# Minibinder variants against a TfoX N-terminal domain-containing protein

The target was a TfoX N-terminal domain-containing protein from Chloroflexota.

Target sequence: MAYNQTLAERVHTILKDEGVVEKKMFGGVDYLLNGNMACGVHGENLIVRVGEERYEEILTHPLAKPFDLTGKPMTGWVEILPTGTSRDVDLAGWVRTGIAYARSLPSKK

Starting binder sequence: GEEEDYEDMSEEEFEEAVKELAIAFKQLGYIIPKKIIKKFSRKTIRRLEVIFMMIYMGELEHDEETKLLFTKDGEESSKTEFFLEVLEEALQ

Modelled complex:
Amino acid sequence: MAYNQTLAERVHTILKDEGVVEKKMFGGVDYLLNGNMACGVHGENLIVRVGEERYEEILTHPLAKPFDLTGKPMTGWVEILPTGTSRDVDLAGWVRTGIAYARSLPSKK
Amino acid sequence: GEEEDYEDMSEEEFEEAVKELAIAFKQLGYIIPKKIIKKFSRKTIRRLEVIFMMIYMGELEHDEETKLLFTKDGEESSKTEFFLEVLEEALQ
Repeated sequence: MAYNQTLAERVHTILKDEGVVEKKMFGGVDYLLNGNMACGVHGENLIVRVGEERYEEILTHPLAKPFDLTGKPMTGWVEILPTGTSRDVDLAGWVRTGIAYARSLPSKK
Repeated sequence: GEEEDYEDMSEEEFEEAVKELAIAFKQLGYIIPKKIIKKFSRKTIRRLEVIFMMIYMGELEHDEETKLLFTKDGEESSKTEFFLEVLEEALQ
């Protein structure tokens, strides 16, 4: 499955000065801060790491849904539907949410 | 099962997955040539992709000394047995 390259370029622009490493993996692209994935673009959706504490609250947002990698929801990870990232302000808000959570984590090698 | 975790791979997807897996193994300290990875079944390729994605997501951790996979809670993952079998086969 290809990923939306325009969306990925928009995410890259938001993150270019944050010290993020971009990795193209398995049909998508992921953005890691200090070794911790903050967000990614897979297909048409933005994947955001929001963490377990805010997970249930964030899932009340109509354009956020559980992310599943194996057919089962992964607690702390959401997918944002395309209409939730169409405006630059909305995309930046989600990306910064993922960055803030990733920054709160211990660095990985 | 009623729903497969594995999907059919196009030739292009397969070739990209092989390249990505070689890099992912190298980042864990394993040099596995693409020609060896190409011998894996597409089912094996998909299962490895899930494992490496979970590692990047912080949902699994790999311990280089024991080669085991651990969940973020510190428990040995059920994916360890498969991962070790793949490594043993690949590193002969």

All structures and binding outcomes here were computed, with no experimental measurements behind them.

1. Tyr56 to Glu replaced a residue in binder helix 4 that rested against target Met25. The result was a large predicted gain over the starting design, and this mutant became the current lead. Glu56 lay against target Asp30, while binder Val50 lost contact with target Thr70. Neighboring carboxylates usually repel, so these contacts did not explain the improvement.

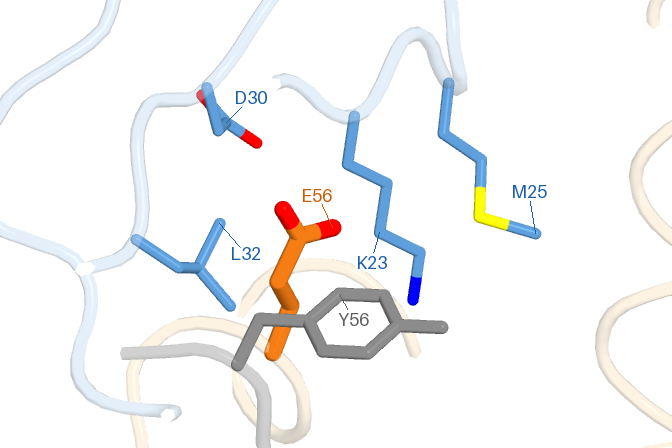
Tyr56 to Glu, with the old side chain in gray, the new one in orange, and target Lys23, Met25, Asp30 and Leu32 in blue. These views use one predicted model apiece and draw its polar contacts as dashes; the text follows the consensus of the predictions, so the two can differ.

2. Lys79 to His altered a side chain in binder helix 5 that only grazed target Thr70. Predicted affinity was essentially unchanged, and the current lead was kept. His79 made the same marginal contact, suggesting that this position contributed little.

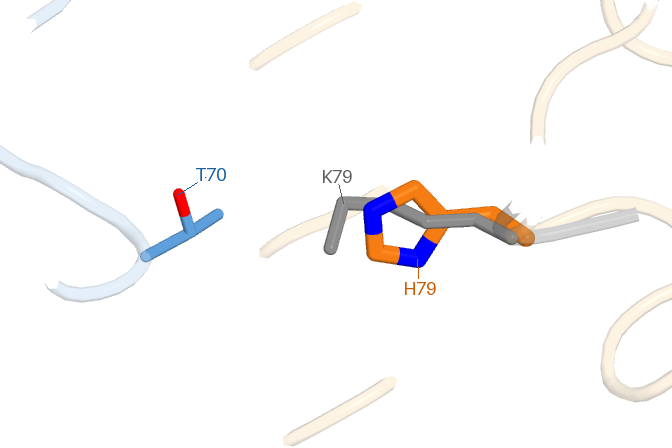
Lys79 to His beside target Thr70.

3. Phe52 to Thr, in binder helix 4, removed a ring that leaned on target Phe26. The mutant was inferior by the score and was set aside. Thr52 still reached Phe26, and binder Glu56 picked up target Met25, but the small, polar threonine probably covered the target's ring less well. Its branched side chain is also less suited to a helix.

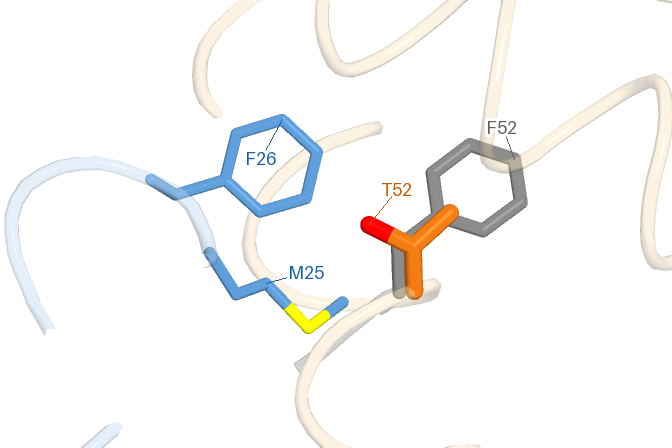
Phe52 to Thr with target Met25 and Phe26.

4. Met54 to Asn and Gly58 to Phe were made together. Met54, in binder helix 4, touched target Thr70 and Met74, while Gly58, in the following loop, brushed target Lys108. A large predicted loss followed, and neither substitution was kept. The complex could not be modelled reliably, so the new contacts were unknown. Losing a nonpolar contact or a flexible loop glycine could each have been responsible.

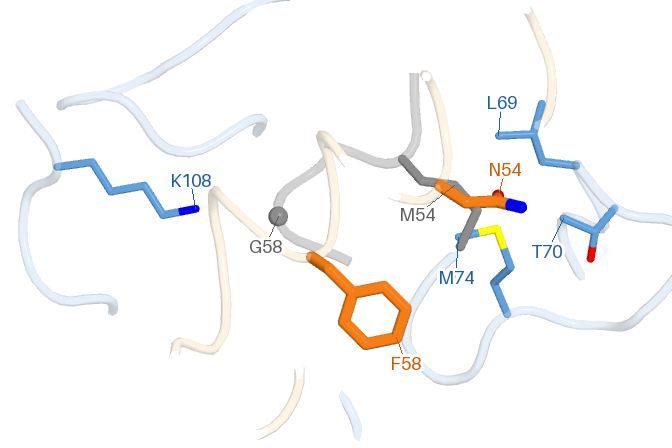
Met54 to Asn and Gly58 to Phe, laid onto the earlier design's pose, with target Leu69, Thr70, Met74 and Lys108.

5. Glu20 to Ser was paired with Glu59 to Trp. Glu20, in binder helix 2, lay against target Met25 and Phe26 and hydrogen-bonded to the Phe26 backbone; binder loop residue Glu59 touched target Met74 and hydrogen-bonded to target Trp77. Predicted affinity decreased, and the current lead stood. Ser20 still touched Met25 and Phe26, and Trp59 met target Met74 and Thr75, but both hydrogen bonds were gone. Binder Leu21 and Met54 also parted from target Phe26 and Met74, respectively. These losses may have outweighed a new salt bridge between binder Glu56 and target Lys23.

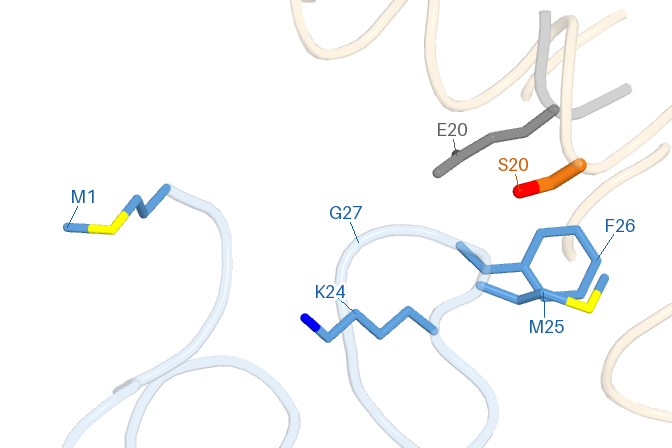
Glu20 to Ser near target Met25, Phe26 and Gly27.

6. Glu20 to Ile, again replacing a hydrogen-bond partner of target Phe26, came with Met57 to Trp. Met57, in binder helix 4, sat among target Phe67, Met74 and Trp77. The pair gave a predicted loss and was dropped. Trp57 kept those neighbors, added target Met37, His42 and Ile47, and hydrogen-bonded to target Asp30, whereas Ile20 touched only Phe26, without the backbone bond. Binder Met53 lost target Met37 and binder Met54 lost target Met74, so crowding by the indole was a possible cause, as was the missing bond.

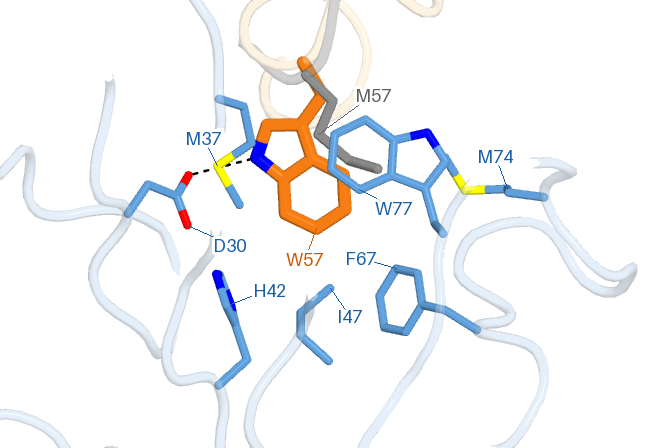
Met57 to Trp among target Asp30, Met37, His42, Ile47, Phe67, Met74 and Trp77.

7. Glu20 to Asp and Glu59 to Val changed the binder residues bonded to target Phe26 and Trp77, respectively. By the score, this mutant was about level with the current lead, which was retained. Asp20 preserved the contacts of Glu20, backbone bond included. Val59 touched target Met74 without bonding to Trp77, and binder Met54 slipped off Met74. The shorter acid appeared adequate, and the Trp77 bond dispensable.

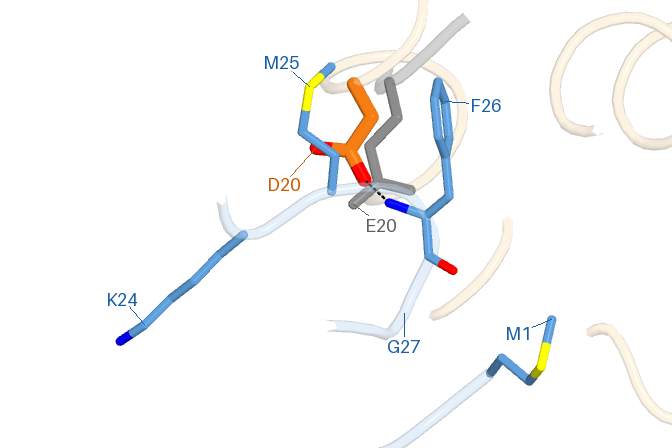
Glu20 to Asp with target Lys24, Met25, Phe26 and Gly27.

8. Glu20 to Asp, at the contact with target Met25 and Phe26, was combined with Gln27 to Glu. Gln27, also in binder helix 2, only skimmed target Lys23 and Met25. Predicted affinity increased, and both substitutions entered the current lead. Asp20 again held the backbone bond, while Glu27 formed a salt bridge with target Lys23. That charge pair was a plausible reason, although neither substitution was tested alone.

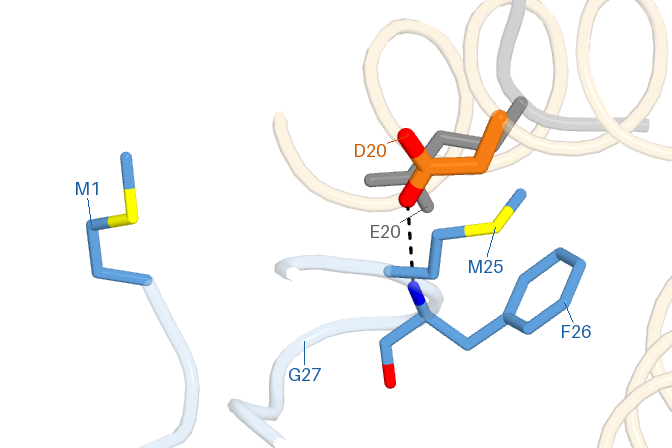
Glu20 to Asp beside target Met1, Met25, Phe26 and Gly27.

9. Glu4 to Phe, in binder helix 1, and Ala17 to Gly, in helix 2, changed residues with no consistent hold on the target. There was no appreciable predicted change, and the pair was not adopted. Neither new residue engaged the target, which probably accounted for the flat result.

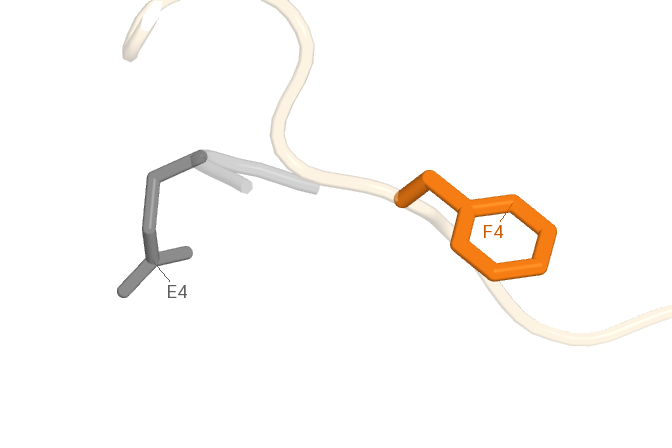
Glu4 to Phe, with the old binder laid onto the new pose and no target residue near enough to draw.

10. Ala17 to Gly was next paired with Tyr30 to Ile, in a binder loop; neither original residue touched the target consistently. This mutant was superior by the score and became the current lead. Gly17 grazed target Met1 and Phe26 and Ile30 made no lasting contact, but the binder shifted on the target. Binder Met9 and Phe14 closed on Phe26, while binder Asp20 gave up target Met25, Phe26 and the backbone bond for target Lys24. Better burial of the Phe26 ring may have helped. Gly17 might have made room for it, but had brought no gain in mutant 9, so neither substitution could be credited alone.

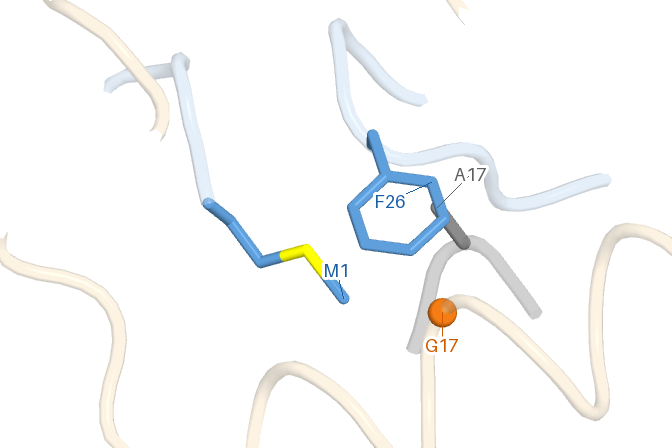
Ala17 to Gly near target Met1 and Phe26, with the old binder laid onto the new pose.

11. Asp5 to Lys accompanied Met53 to His. Asp5, in binder helix 1, had no regular target partner, whereas Met53, in helix 4, nestled among target Met37, His42, Phe67 and Leu69. Predicted affinity decreased sharply, and both were rejected. His53 kept His42 and Leu69 and hydrogen-bonded to target Asp30, but lost Met37 and Phe67; binder Phe14 also left target Phe26. A polar ring probably suited this largely nonpolar patch less well than flexible methionine, though the charge reversal at position 5 may have contributed.

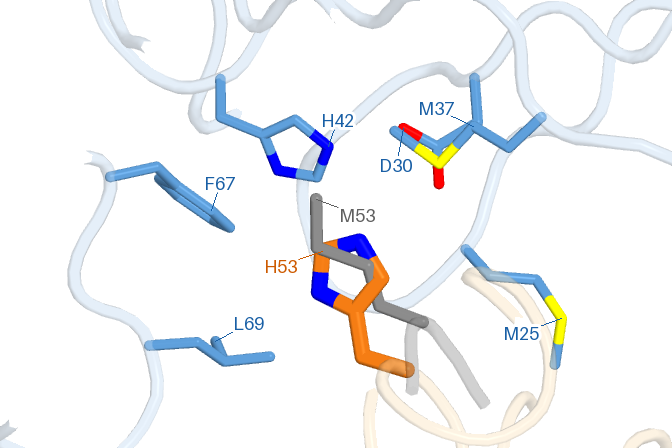
Met53 to His among target Asp30, Met37, His42, Phe67 and Leu69.

12. Met9 to Leu changed a binder loop residue touching target Phe26, and Asp20 to Leu changed the neighbor of target Lys24. The mutant was far inferior by the score and was discarded. Leu9 had no stable contact, Leu20 settled on target Met25 and Phe26, and binder Phe14 and Ile45 lost Phe26. Disruption of the nonpolar group around that ring, by either substitution, was the likely cost.

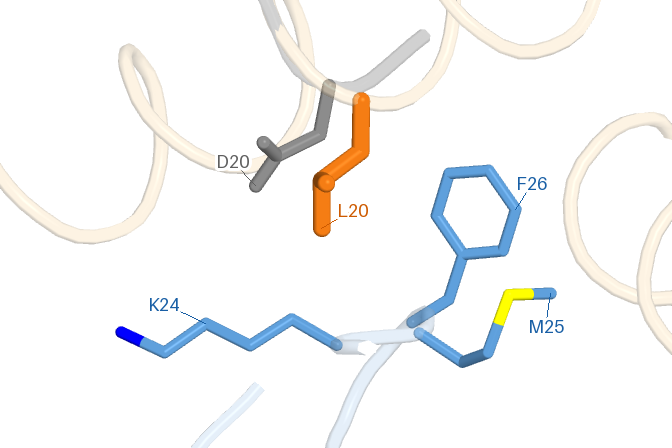
Asp20 to Leu with target Lys24, Met25 and Phe26, the old binder overlaid on the new pose.

13. Glu16 to Asp and Glu27 to Gln both lay in binder helix 2, where Glu16 brushed target Met1 and Glu27 paired with target Lys23. A predicted loss left the current lead in place. Asp16 still brushed Met1, but Gln27 made no salt bridge. The binder shifted, its Asp20 returning to target Phe26 as its Met9 and Phe14 withdrew. Together with mutant 8, this suggested a benefit from negative charge at position 27.

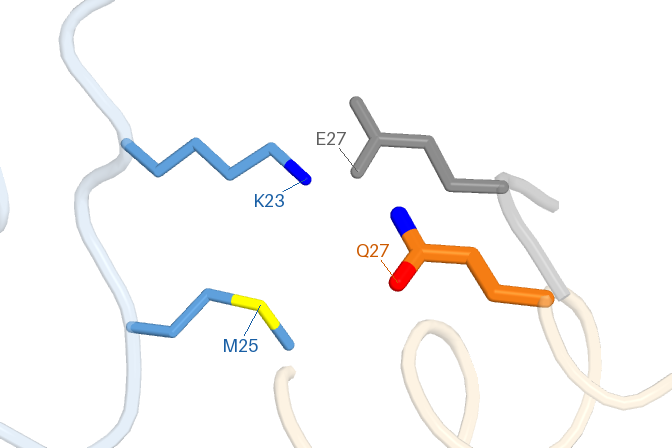
Glu27 to Gln beside target Lys23 and Met25.

14. Tyr6 to Met was made with Glu56 to Ile. Tyr6, in binder helix 1, touched target Phe26, and Glu56 lay among target Lys23, Asp30, Leu32 and Met37. The predicted loss was large, and neither was carried forward. Met6 disengaged, Ile56 lost Lys23, and binder Phe14 and Ile45 came off Phe26. Any relief from repulsion by Asp30 was apparently outweighed by these losses.

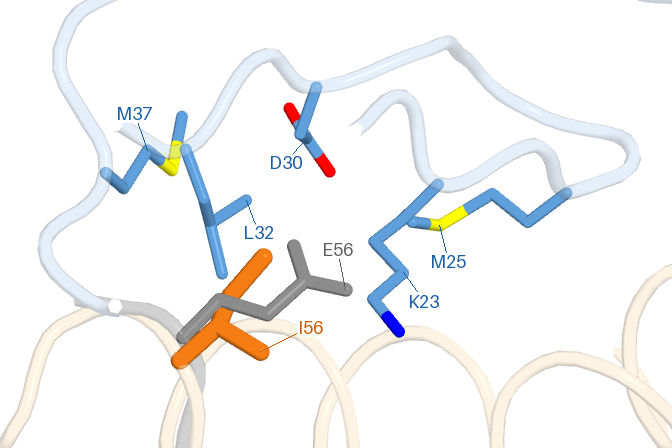
Glu56 to Ile among target Lys23, Asp30, Leu32 and Met37.

15. Glu49 to Gln and Glu56 to Asp altered binder helix 4. Glu49 rested on target Met25 and Phe26 and hydrogen-bonded to the backbone of target Phe26 and Gly27; Glu56 touched target Lys23, Asp30, Leu32 and Met37. Predicted affinity decreased greatly, so the current lead remained. Gln49 touched Phe26 without the backbone bonds. Asp56, still near Asp30, formed a salt bridge with Lys23 but no longer reached Leu32 or Met37. The pose also shifted, taking binder Met9 and Phe14 off Phe26. Both the missing bonds and the shorter reach could have mattered.

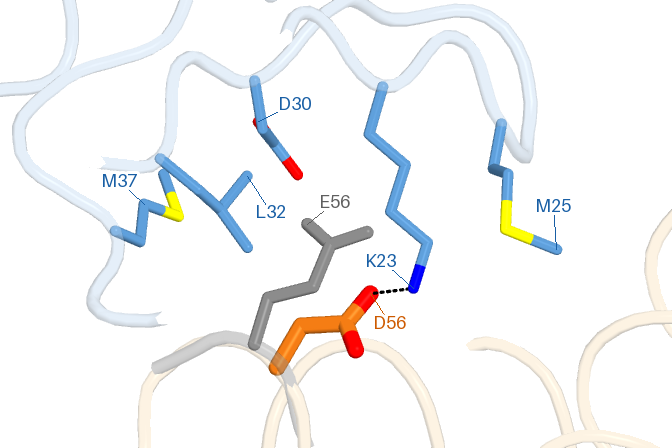
Glu56 to Asp with target Lys23, Asp30, Leu32 and Met37.

16. Glu13 to Trp replaced a residue of binder helix 2 in faint contact with target Met1 and Gln5. The mutant proved inferior by the score and was not kept. Trp13 merely grazed Met1, while binder Asp20 returned to target Met25 and Phe26, and binder Met9 and Phe14 lost Phe26. The bulky indole may have disturbed the packing around that ring indirectly.

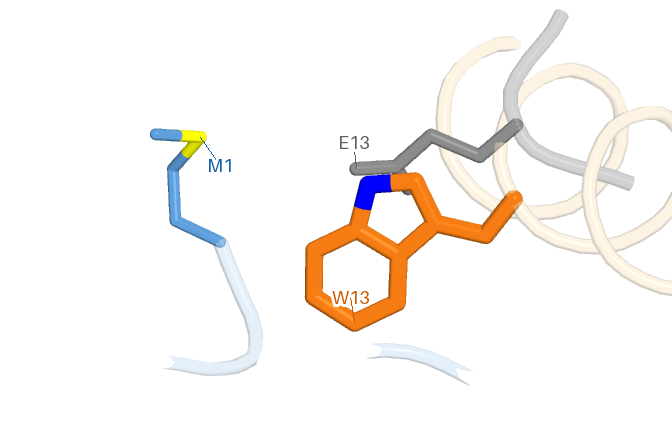
Glu13 to Trp near target Met1, with the old binder laid onto the new pose.

17. Ile45 to Phe enlarged a side chain in binder helix 4 that pressed against target Phe26. It brought a predicted loss and was dropped. Phe45 found no stable partner, and binder Asp20 and Phe52 met Phe26 in place of binder Met9 and Phe14. The larger side chain probably did not fit where isoleucine had.

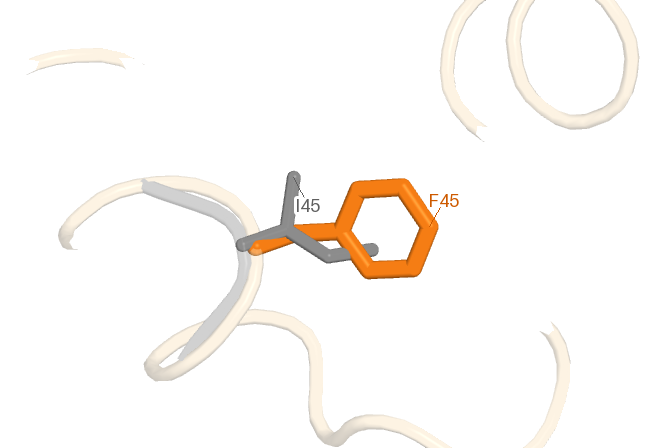
Ile45 to Phe, with the old binder overlaid on the new pose and no target residue close enough to show.

The best design overall was mutant 10, carrying Ala17 to Gly, Glu20 to Asp, Gln27 to Glu, Tyr30 to Ile and Tyr56 to Glu. It was far superior to the start by the score, and its interface was modelled with confidence.

Final binder sequence: GEEEDYEDMSEEEFEEGVKDLAIAFKELGIIIPKKIIKKFSRKTIRRLEVIFMMIEMGELEHDEETKLLFTKDGEESSKTEFFLEVLEEALQ

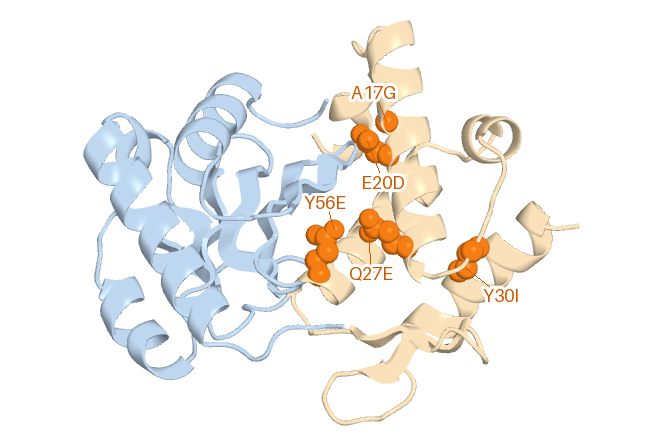
The whole final complex, with the target in pale blue, the binder in pale orange, and side chains that differ from the start as orange spheres.

The predictions favored a binder that enclosed target Phe26 with aromatic and aliphatic side chains: Tyr6, Met9, Phe14, Leu21 and Ile45. This arrangement appeared with binder Gly17 and Ile30 together, while binder Asp20 lay beside target Lys24, and every later mutant disturbed it and showed a predicted loss. Along binder helix 4, nonpolar Val50, Met53, Met54 and Met57 covered the target patch around Met37, Phe67, Leu69, Thr70, Met74 and Trp77. Phenylalanine was preferred to threonine at binder position 52.

The predictions also favored glutamate at binder position 27, opposite target Lys23; at 49, bonded to the backbone of target Phe26 and Gly27; and at 56, reaching target Leu32 and Met37 despite the nearby target Asp30. Only Glu56 was tested in isolation. They disfavored bulky aromatics at binder positions 13 and 45 and, on the weaker evidence of paired substitutions, polar residues at 53 and 54, tryptophan at 57, and loss of the acid at 20. Added contacts, even salt bridges, did not ensure a predicted gain when existing nonpolar packing was lost.